The target is 7-carboxy-7-deazaguanine synthase from a Gammaproteobacteria bacterium.

Target sequence, possibly one domain of the protein: MNISELFHSIQGEGHLTGKPMFFIRTQGCSVKCPIREVCDQPESLGFKGGTRYTPAELAALALAAVGPRGWVSITGGEPLEQSDFDELVIACRQADLFINVQTSGLKRVNAPWDWCTVSPKAPVAQLQLLFAQELKVVFTGQSLAVLTDYYQQFSASNYYLQPCWRDGGCNTQETLDKVYELNRLGMQWEFSAQWHKYLGVR

Starting nanobody, with residues numbered sequentially along the chain: QVQLVESGGGLVQSGDSLRLSCTASGRTDGINRMGWYRQAPGKRRELVADITSGGSTIYADSVKGRFTISRDNTKDTVYLQMNSLKPEDTAVYYCNAGDPWRSAFYWGKGTQVTVSS

Co-folded model of the target and the binder:
Amino acid sequence: MNISELFHSIQGEGHLTGKPMFFIRTQGCSVKCPIREVCDQPESLGFKGGTRYTPAELAALALAAVGPRGWVSITGGEPLEQSDFDELVIACRQADLFINVQTSGLKRVNAPWDWCTVSPKAPVAQLQLLFAQELKVVFTGQSLAVLTDYYQQFSASNYYLQPCWRDGGCNTQETLDKVYELNRLGMQWEFSAQWHKYLGVR
Amino acid sequence: QVQLVESGGGLVQSGDSLRLSCTASGRTDGINRMGWYRQAPGKRRELVADITSGGSTIYADSVKGRFTISRDNTKDTVYLQMNSLKPEDTAVYYCNAGDPWRSAFYWGKGTQVTVSS
Repeated sequence: MNISELFHSIQGEGHLTGKPMFFIRTQGCSVKCPIREVCDQPESLGFKGGTRYTPAELAALALAAVGPRGWVSITGGEPLEQSDFDELVIACRQADLFINVQTSGLKRVNAPWDWCTVSPKAPVAQLQLLFAQELKVVFTGQSLAVLTDYYQQFSASNYYLQPCWRDGGCNTQETLDKVYELNRLGMQWEFSAQWHKYLGVR
Repeated sequence: QVQLVESGGGLVQSGDSLRLSCTASGRTDGINRMGWYRQAPGKRRELVADITSGGSTIYADSVKGRFTISRDNTKDTVYLQMNSLKPEDTAVYYCNAGDPWRSAFYWGKGTQVTVSS
């Protein structure tokens, strides 16, 4: 697999917040998303750069970092574009690790991960993956209609709206106001912070 | 607080078929994946097949095309249909389940499968 970075930290976002995880950030994203400029990991989008690792090496590093029954988070540009993604799932399963996958939902792979987080970069009609344990939308000013379409057409156990970090700030209050507006209409959206940024951890 | 009970193991001849089942009981509401591992004498335990509640599957290369995993979510039961059995398939077969909500893995006590030539 082509890897942008590997690190041991806590999950700072969504439902799994506070869990220690080994993060595997894959290099490369070929999907064209309409809101590419709001990606908070732009260095992982190109296919040039990164370091090659085998799935077995990655699983061994993850096991050494978090131990058996620990969590690995597979993220990046788009991890589902890696040709050996299934071999990584097997290797991590063999090591008794829980597998979290973070994806845009624009690609579909049939692999038995434990927890999927979809962070859509496109309208729901363009997604190939329409089910996950959580949907986590980075709020960039999307309309009520767009967010309602996600809620109605994407099947998730949890729906998160997350503020966007931009030049010198974060749209926290606008994001909270949007959560309140959506929930007044009978939906159940939650707020997701990026806690690792506030705590000063990676 | 989850118990996994396997059944369907036994002694068979090479080329025969066998069907394993595993039923989960207790607090099963958080279980996403269920699957089968096997351990032959003197070898490490290896994944055979895995399936999620949504029906996504994976198989070890050694069993692909011969074994089929399936699941009945209403009974919390996973099945392993084992066709064209070989002496190399002789092992104790363990049921496994994962609950990501509780960060827990569960194991059955195992069922012996013995394939004679």

Every structure and every effect reported here is the output of a prediction model; no binding has been measured.

### Trial 1: Ser56→Met

The first change replaces Ser56 in CDR2 of the binder. In the starting design this small polar residue makes only slight contact with the target loop at Asn110, Ala111 and Pro112. With methionine in its place, the modelled interface improves by a large margin, and Met56 joins the baseline. The new side chain lies against target Ala111 and Trp113. A longer, nonpolar side chain probably suits this largely nonpolar stretch better than a short hydroxyl group does.

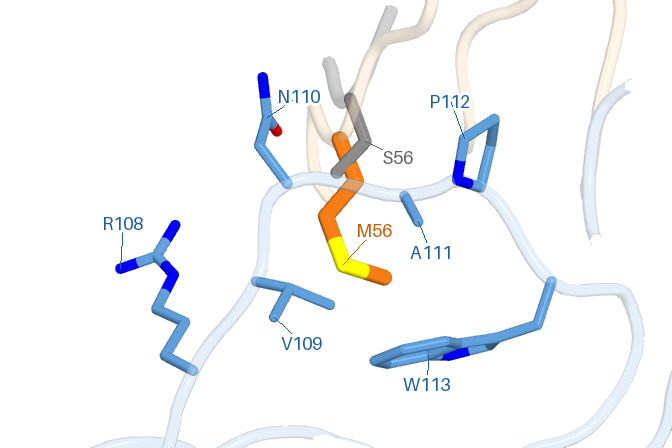
Ser56→Met beside target residues Arg108 to Trp113, with the old side chain in gray, the new one in orange and the target's residues in blue. Each close-up shows one of several predicted models, with close polar atoms joined by dashes; the discussion ignores those that don't recur across predictions.

### Trial 2: Gly54→Asp

Still in CDR2, this change gives a side chain to Gly54, which has no steady contact with the target in the baseline. The design ranks better, so Asp54 is carried forward. In the model, Asp54 rests against target Phe131. The added contact may contribute to the gain, although an acidic group has no obvious attraction to an aromatic ring, and the contacts offer no fuller explanation.

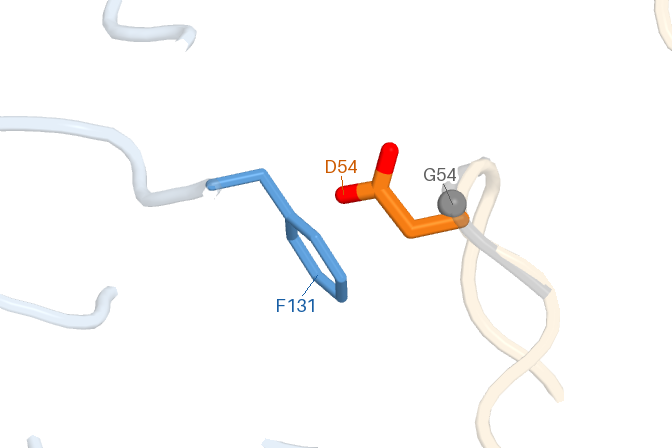
Gly54→Asp near target residue Phe131.

### Trial 3: Arg33→Tyr

Arg33, in CDR1, has a mixed role in the baseline. It forms a salt bridge with target Asp114, but it also lies against target Arg93, which carries the same charge. Tyrosine removes both the attraction and the repulsion. The variant ranks worse than the baseline, and Arg33 stays. Tyr33 still touches Arg93 and Asp114, while the neighboring Asn32 now bonds to the side chain of Asp114 instead of its backbone. Elsewhere, Asp50 loses its contact with Pro112, and Asp54 its contact with Phe131. Loss of the salt bridge is a likely part of the cost.

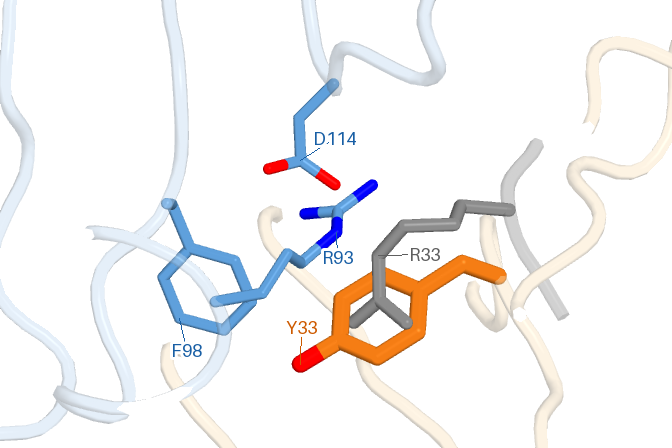
Arg33→Tyr near target residues Arg93, Phe98 and Asp114.

### Trial 4: Thr57→Phe

Thr57 sits next to Met56 in CDR2 and hydrogen-bonds to target Asn110. The change swaps this small polar residue for a large aromatic one. The modelled interface improves, and Phe57 enters the baseline. A hydrogen bond to Asn110 is still present, now running between the two backbones, while nearby Ile58 loses its contact with Val89. These contacts do not show clearly where the gain comes from.

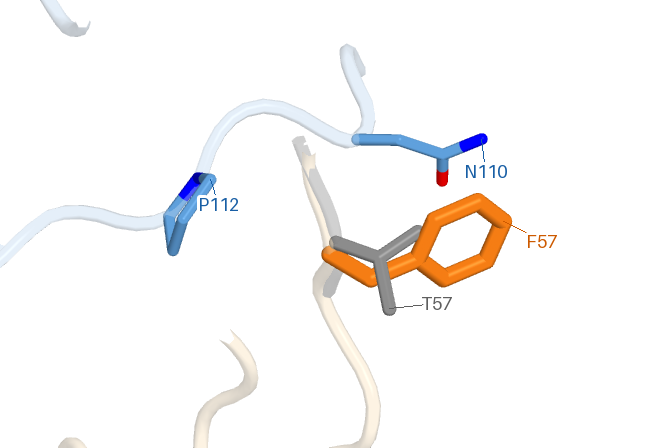
Thr57→Phe near target residues Asn110 and Pro112.

### Trial 5: Phe57→Asn

The same position is changed again, this time from phenylalanine to asparagine. In the baseline, Phe57 is held to target Asn110 by a backbone-to-backbone hydrogen bond. The outcome is a near tie, and the baseline keeps Phe57. Asn57 retains that bond and adds two more to the side chain of Asn110, one from its own backbone and one from its side chain. The extra polar contacts may simply offset the loss of the aromatic ring.

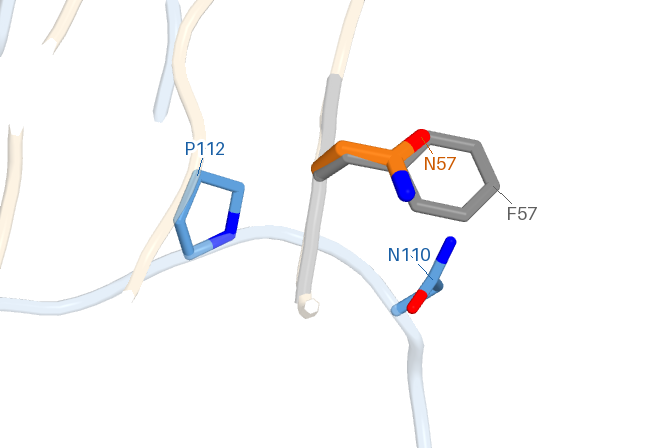
Phe57→Asn near target residues Asn110 and Pro112.

### Trial 6: Arg33→Tyr + Phe105→Ser

Two changes are made together. Arg33 in CDR1 again gives way to tyrosine, giving up its salt bridge with Asp114 and its crowding against Arg93. In CDR3, Phe105, which lies against target Arg69, Asp96, Leu97 and Phe98, becomes serine. The pair ranks better than the baseline, and both changes are kept.

Tyr33 now reaches Phe98 as well as Arg93, and Ser105 hydrogen-bonds to Asp96. Framework residues Tyr37 and Leu47 gain contact with Gln94, while Asp54 and Met56 lose theirs with Phe131. One reading is that removing the bulky Phe105 frees the aromatic face of Phe98 for Tyr33. Arg33→Tyr alone ranked worse in trial 3, which points to the serine or to the combination, but that test predates Phe57, and Phe105→Ser is not tested alone.

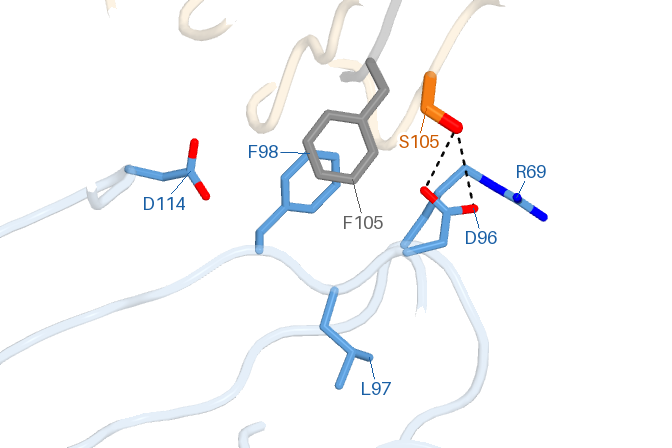
Phe105→Ser, one of the two changes in this trial, near target residues Arg69, Asp96, Leu97, Phe98 and Asp114.

### Trial 7: Pro100→Arg

Pro100, in CDR3, sits against target Trp71, Phe98 and Asp114. The change puts a long, positively charged side chain there. The variant ranks far worse, and the baseline is unchanged. The model no longer settles on a reliable placement for the binder, so there are no new contacts to interpret. Arginine is larger and more flexible than compact, rigid proline, which may be enough to upset this part of the interface.

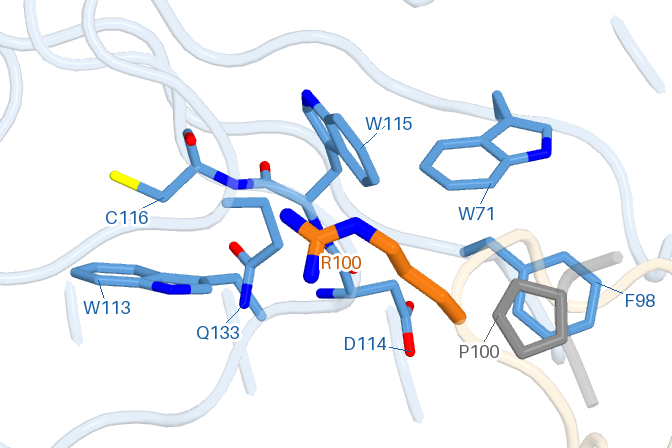
Pro100→Arg laid onto the earlier design's pose, near target residues including Trp71, Phe98 and Asp114.

### Trial 8: Asp99→Asn

Next to Pro100 in CDR3, Asp99 makes only marginal contact with target Phe98. Asparagine is nearly the same size but has no charge. The modelled interface is essentially unchanged, and the baseline keeps Asp99. Asn99 has the same marginal contact, so the negative charge appears to matter little at this edge of the interface.

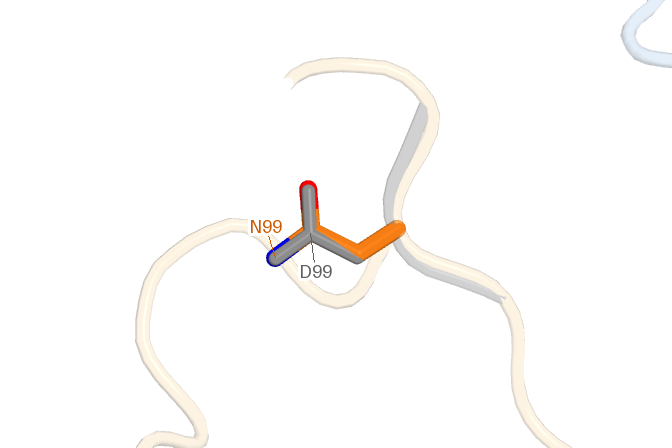
Asp99→Asn, with no target residue close enough to be drawn.

### Trial 9: Met56→Trp

Met56 in the baseline lies along target Asn110, Ala111, Pro112 and Trp113. This change tests a much larger aromatic side chain in the same place. The modelled interface deteriorates, and Met56 remains. Trp56 instead contacts Arg108, Val109, Asn110, Ala111 and Leu129, giving up Pro112 and Trp113, and the backbone hydrogen bond between Phe57 and Asn110 disappears. The bulk of tryptophan probably disturbs the way CDR2 meets this loop.

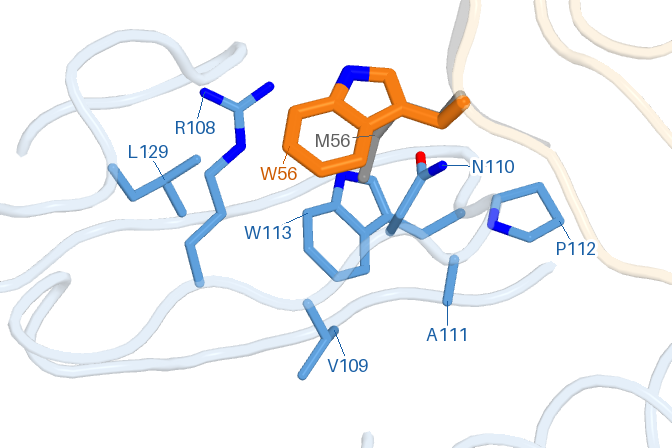
Met56→Trp near the target loop Arg108 to Trp113 and Leu129.

### Trial 10: Gly98→Asp

Gly98, at the start of CDR3, has no side chain and only grazes target Phe98. Aspartate brings both bulk and negative charge. The variant ranks far worse, leaving the baseline as it was. This happens even though Asp98 forms a salt bridge with Arg93 and lies against Phe98. Tyr33 moves off Phe98 to Pro112 and Trp113, Met56 loses Ala111, and Phe57 loses its packing on Asn110. The new ion pair probably does not make up for the disruption caused by a side chain where there was none.

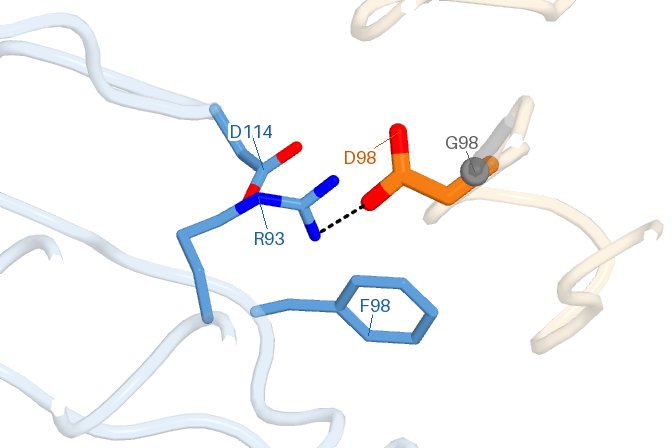
Gly98→Asp near target residues Arg93, Phe98 and Asp114.

### Trial 11: Met56→Leu

Position 56 is changed once more, from methionine, with its contacts along Asn110 to Trp113, to the shorter, branched leucine. The two designs rank about equally, and Met56 is retained. Leu56 still touches Asn110, Pro112 and Trp113 but not Ala111, while Asp54 picks up a hydrogen bond to Gln133. Both side chains are nonpolar and of moderate size, which probably explains the similarity.

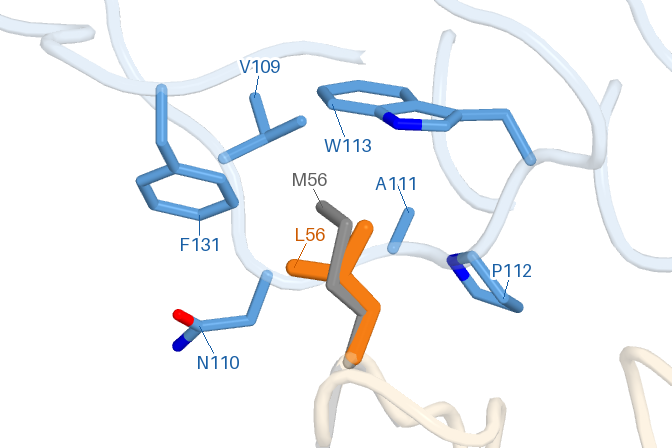
Met56→Leu near target residues Val109 to Trp113 and Phe131.

### Trial 12: Asp54→Ala

By this stage Asp54 has only faint contact with target Phe131 and Gln133. Alanine cuts the side chain back to a single methyl group. The ranking hardly moves, and Asp54 stays in the baseline. Ala54 has no steady contact with the target, which fits a position where little was being held in the first place.

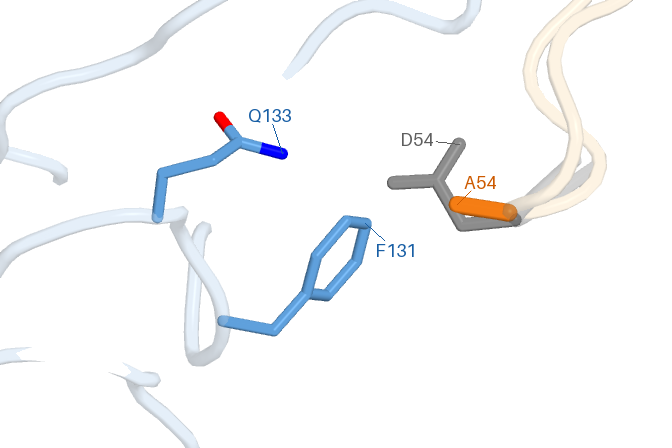
Asp54→Ala near target residues Phe131 and Gln133.

### Trial 13: Thr52→Ser

Thr52, in CDR2, lies against target Pro112. Serine keeps the hydroxyl group but drops the methyl. No clear difference in rank results, and the baseline keeps Thr52. Ser52 only brushes Pro112 and Trp113, while Met56 gains contact with Phe131. The missing methyl is a small loss, perhaps balanced by that gain.

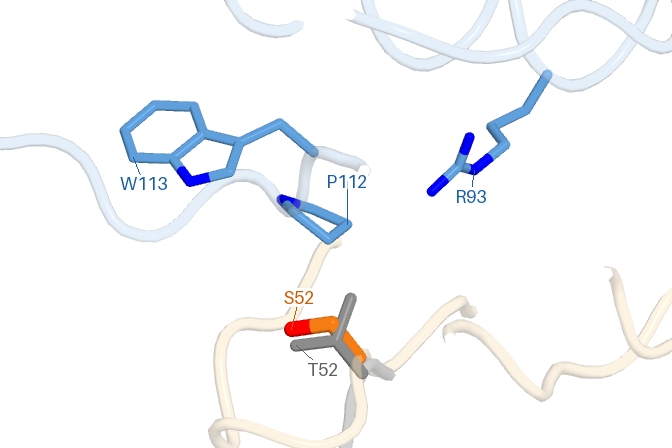
Thr52→Ser near target residues Arg93, Pro112 and Trp113.

### Trial 14: Pro100→Tyr

This change returns to Pro100, placed against Trp71, Phe98 and Asp114, and substitutes a large aromatic residue. The variant ranks far worse, so Pro100 stays. Again the model finds no dependable placement, and no new contacts can be read. Aromatic character evidently does not rescue the position in the model; the greater size and flexibility of tyrosine may be the problem.

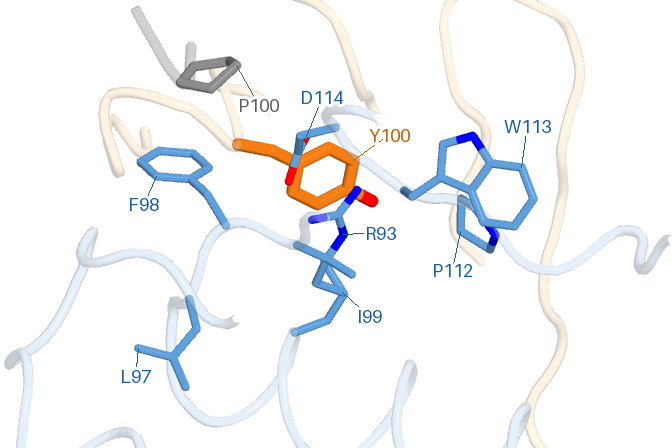
Pro100→Tyr laid onto the earlier design's pose, near target residues including Phe98, Pro112 and Asp114.

### Trial 15: Pro100→Leu

The last change puts leucine, nonpolar and uncharged, in place of Pro100 and its contacts with Trp71, Phe98 and Asp114. The modelled interface deteriorates severely, and the baseline stands. The binder's position is once more unreliable. Since leucine is nonpolar like proline, polarity alone cannot account for the loss; proline's compact, rigid shape is a more plausible requirement.

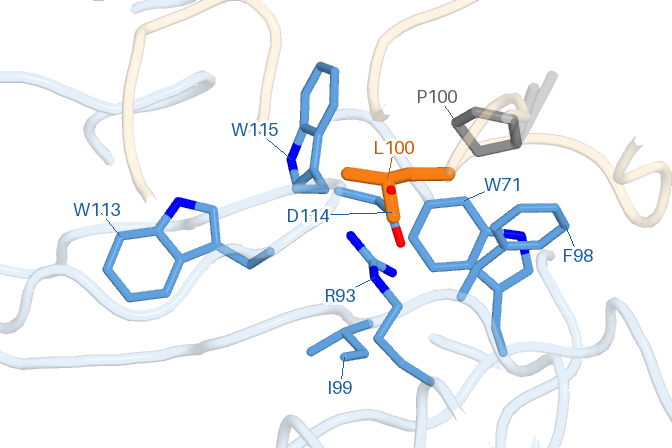
Pro100→Leu laid onto the earlier design's pose, near target residues including Trp71, Phe98 and Asp114.

### The best design

The best design is the baseline set in trial 6, which ranks far better than the start. It carries Arg33→Tyr, Gly54→Asp, Ser56→Met, Thr57→Phe and Phe105→Ser.

Final nanobody: QVQLVESGGGLVQSGDSLRLSCTASGRTDGINYMGWYRQAPGKRRELVADITSDGMFIYADSVKGRFTISRDNTKDTVYLQMNSLKPEDTAVYYCNAGDPWRSASYWGKGTQVTVSS

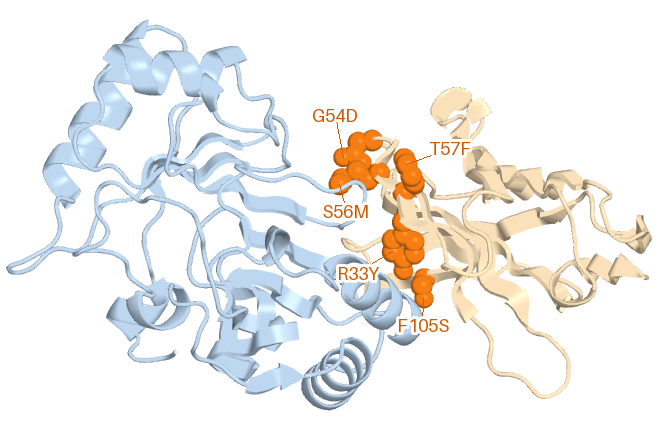
The whole final complex, with the target in pale blue, the binder in pale orange and the changed side chains as orange spheres.

### What this target wants from a binder

The predictions favor a nonpolar, medium-sized side chain at position 56, against the target loop Asn110 to Trp113. Methionine and leucine serve about equally, serine is too slight and tryptophan too large. At position 57, phenylalanine ranks above threonine but level with asparagine, so an aromatic ring is not essential; a hydrogen bond to Asn110 is common to all three.

Position 100 calls for proline, against Trp71, Phe98 and Asp114. Charged, aromatic and nonpolar replacements all fail badly in the model. Position 98 favors glycine, since aspartate there is costly despite its salt bridge with Arg93.

Positions 33 and 105 are best considered together. Tyrosine at 33 is favored alongside serine at 105, but not in the one test where Phe105 remained; the separate contribution of serine is unknown.

Other positions are more forgiving. Position 52 accepts threonine or serine, and position 99 aspartate or asparagine. At position 54, aspartate improves on glycine early on, yet alanine later does as well, so the acid itself seems unnecessary. Asp50, which forms a salt bridge with Arg93 in the final model, is never varied; keeping it is sensible, but its importance is untested.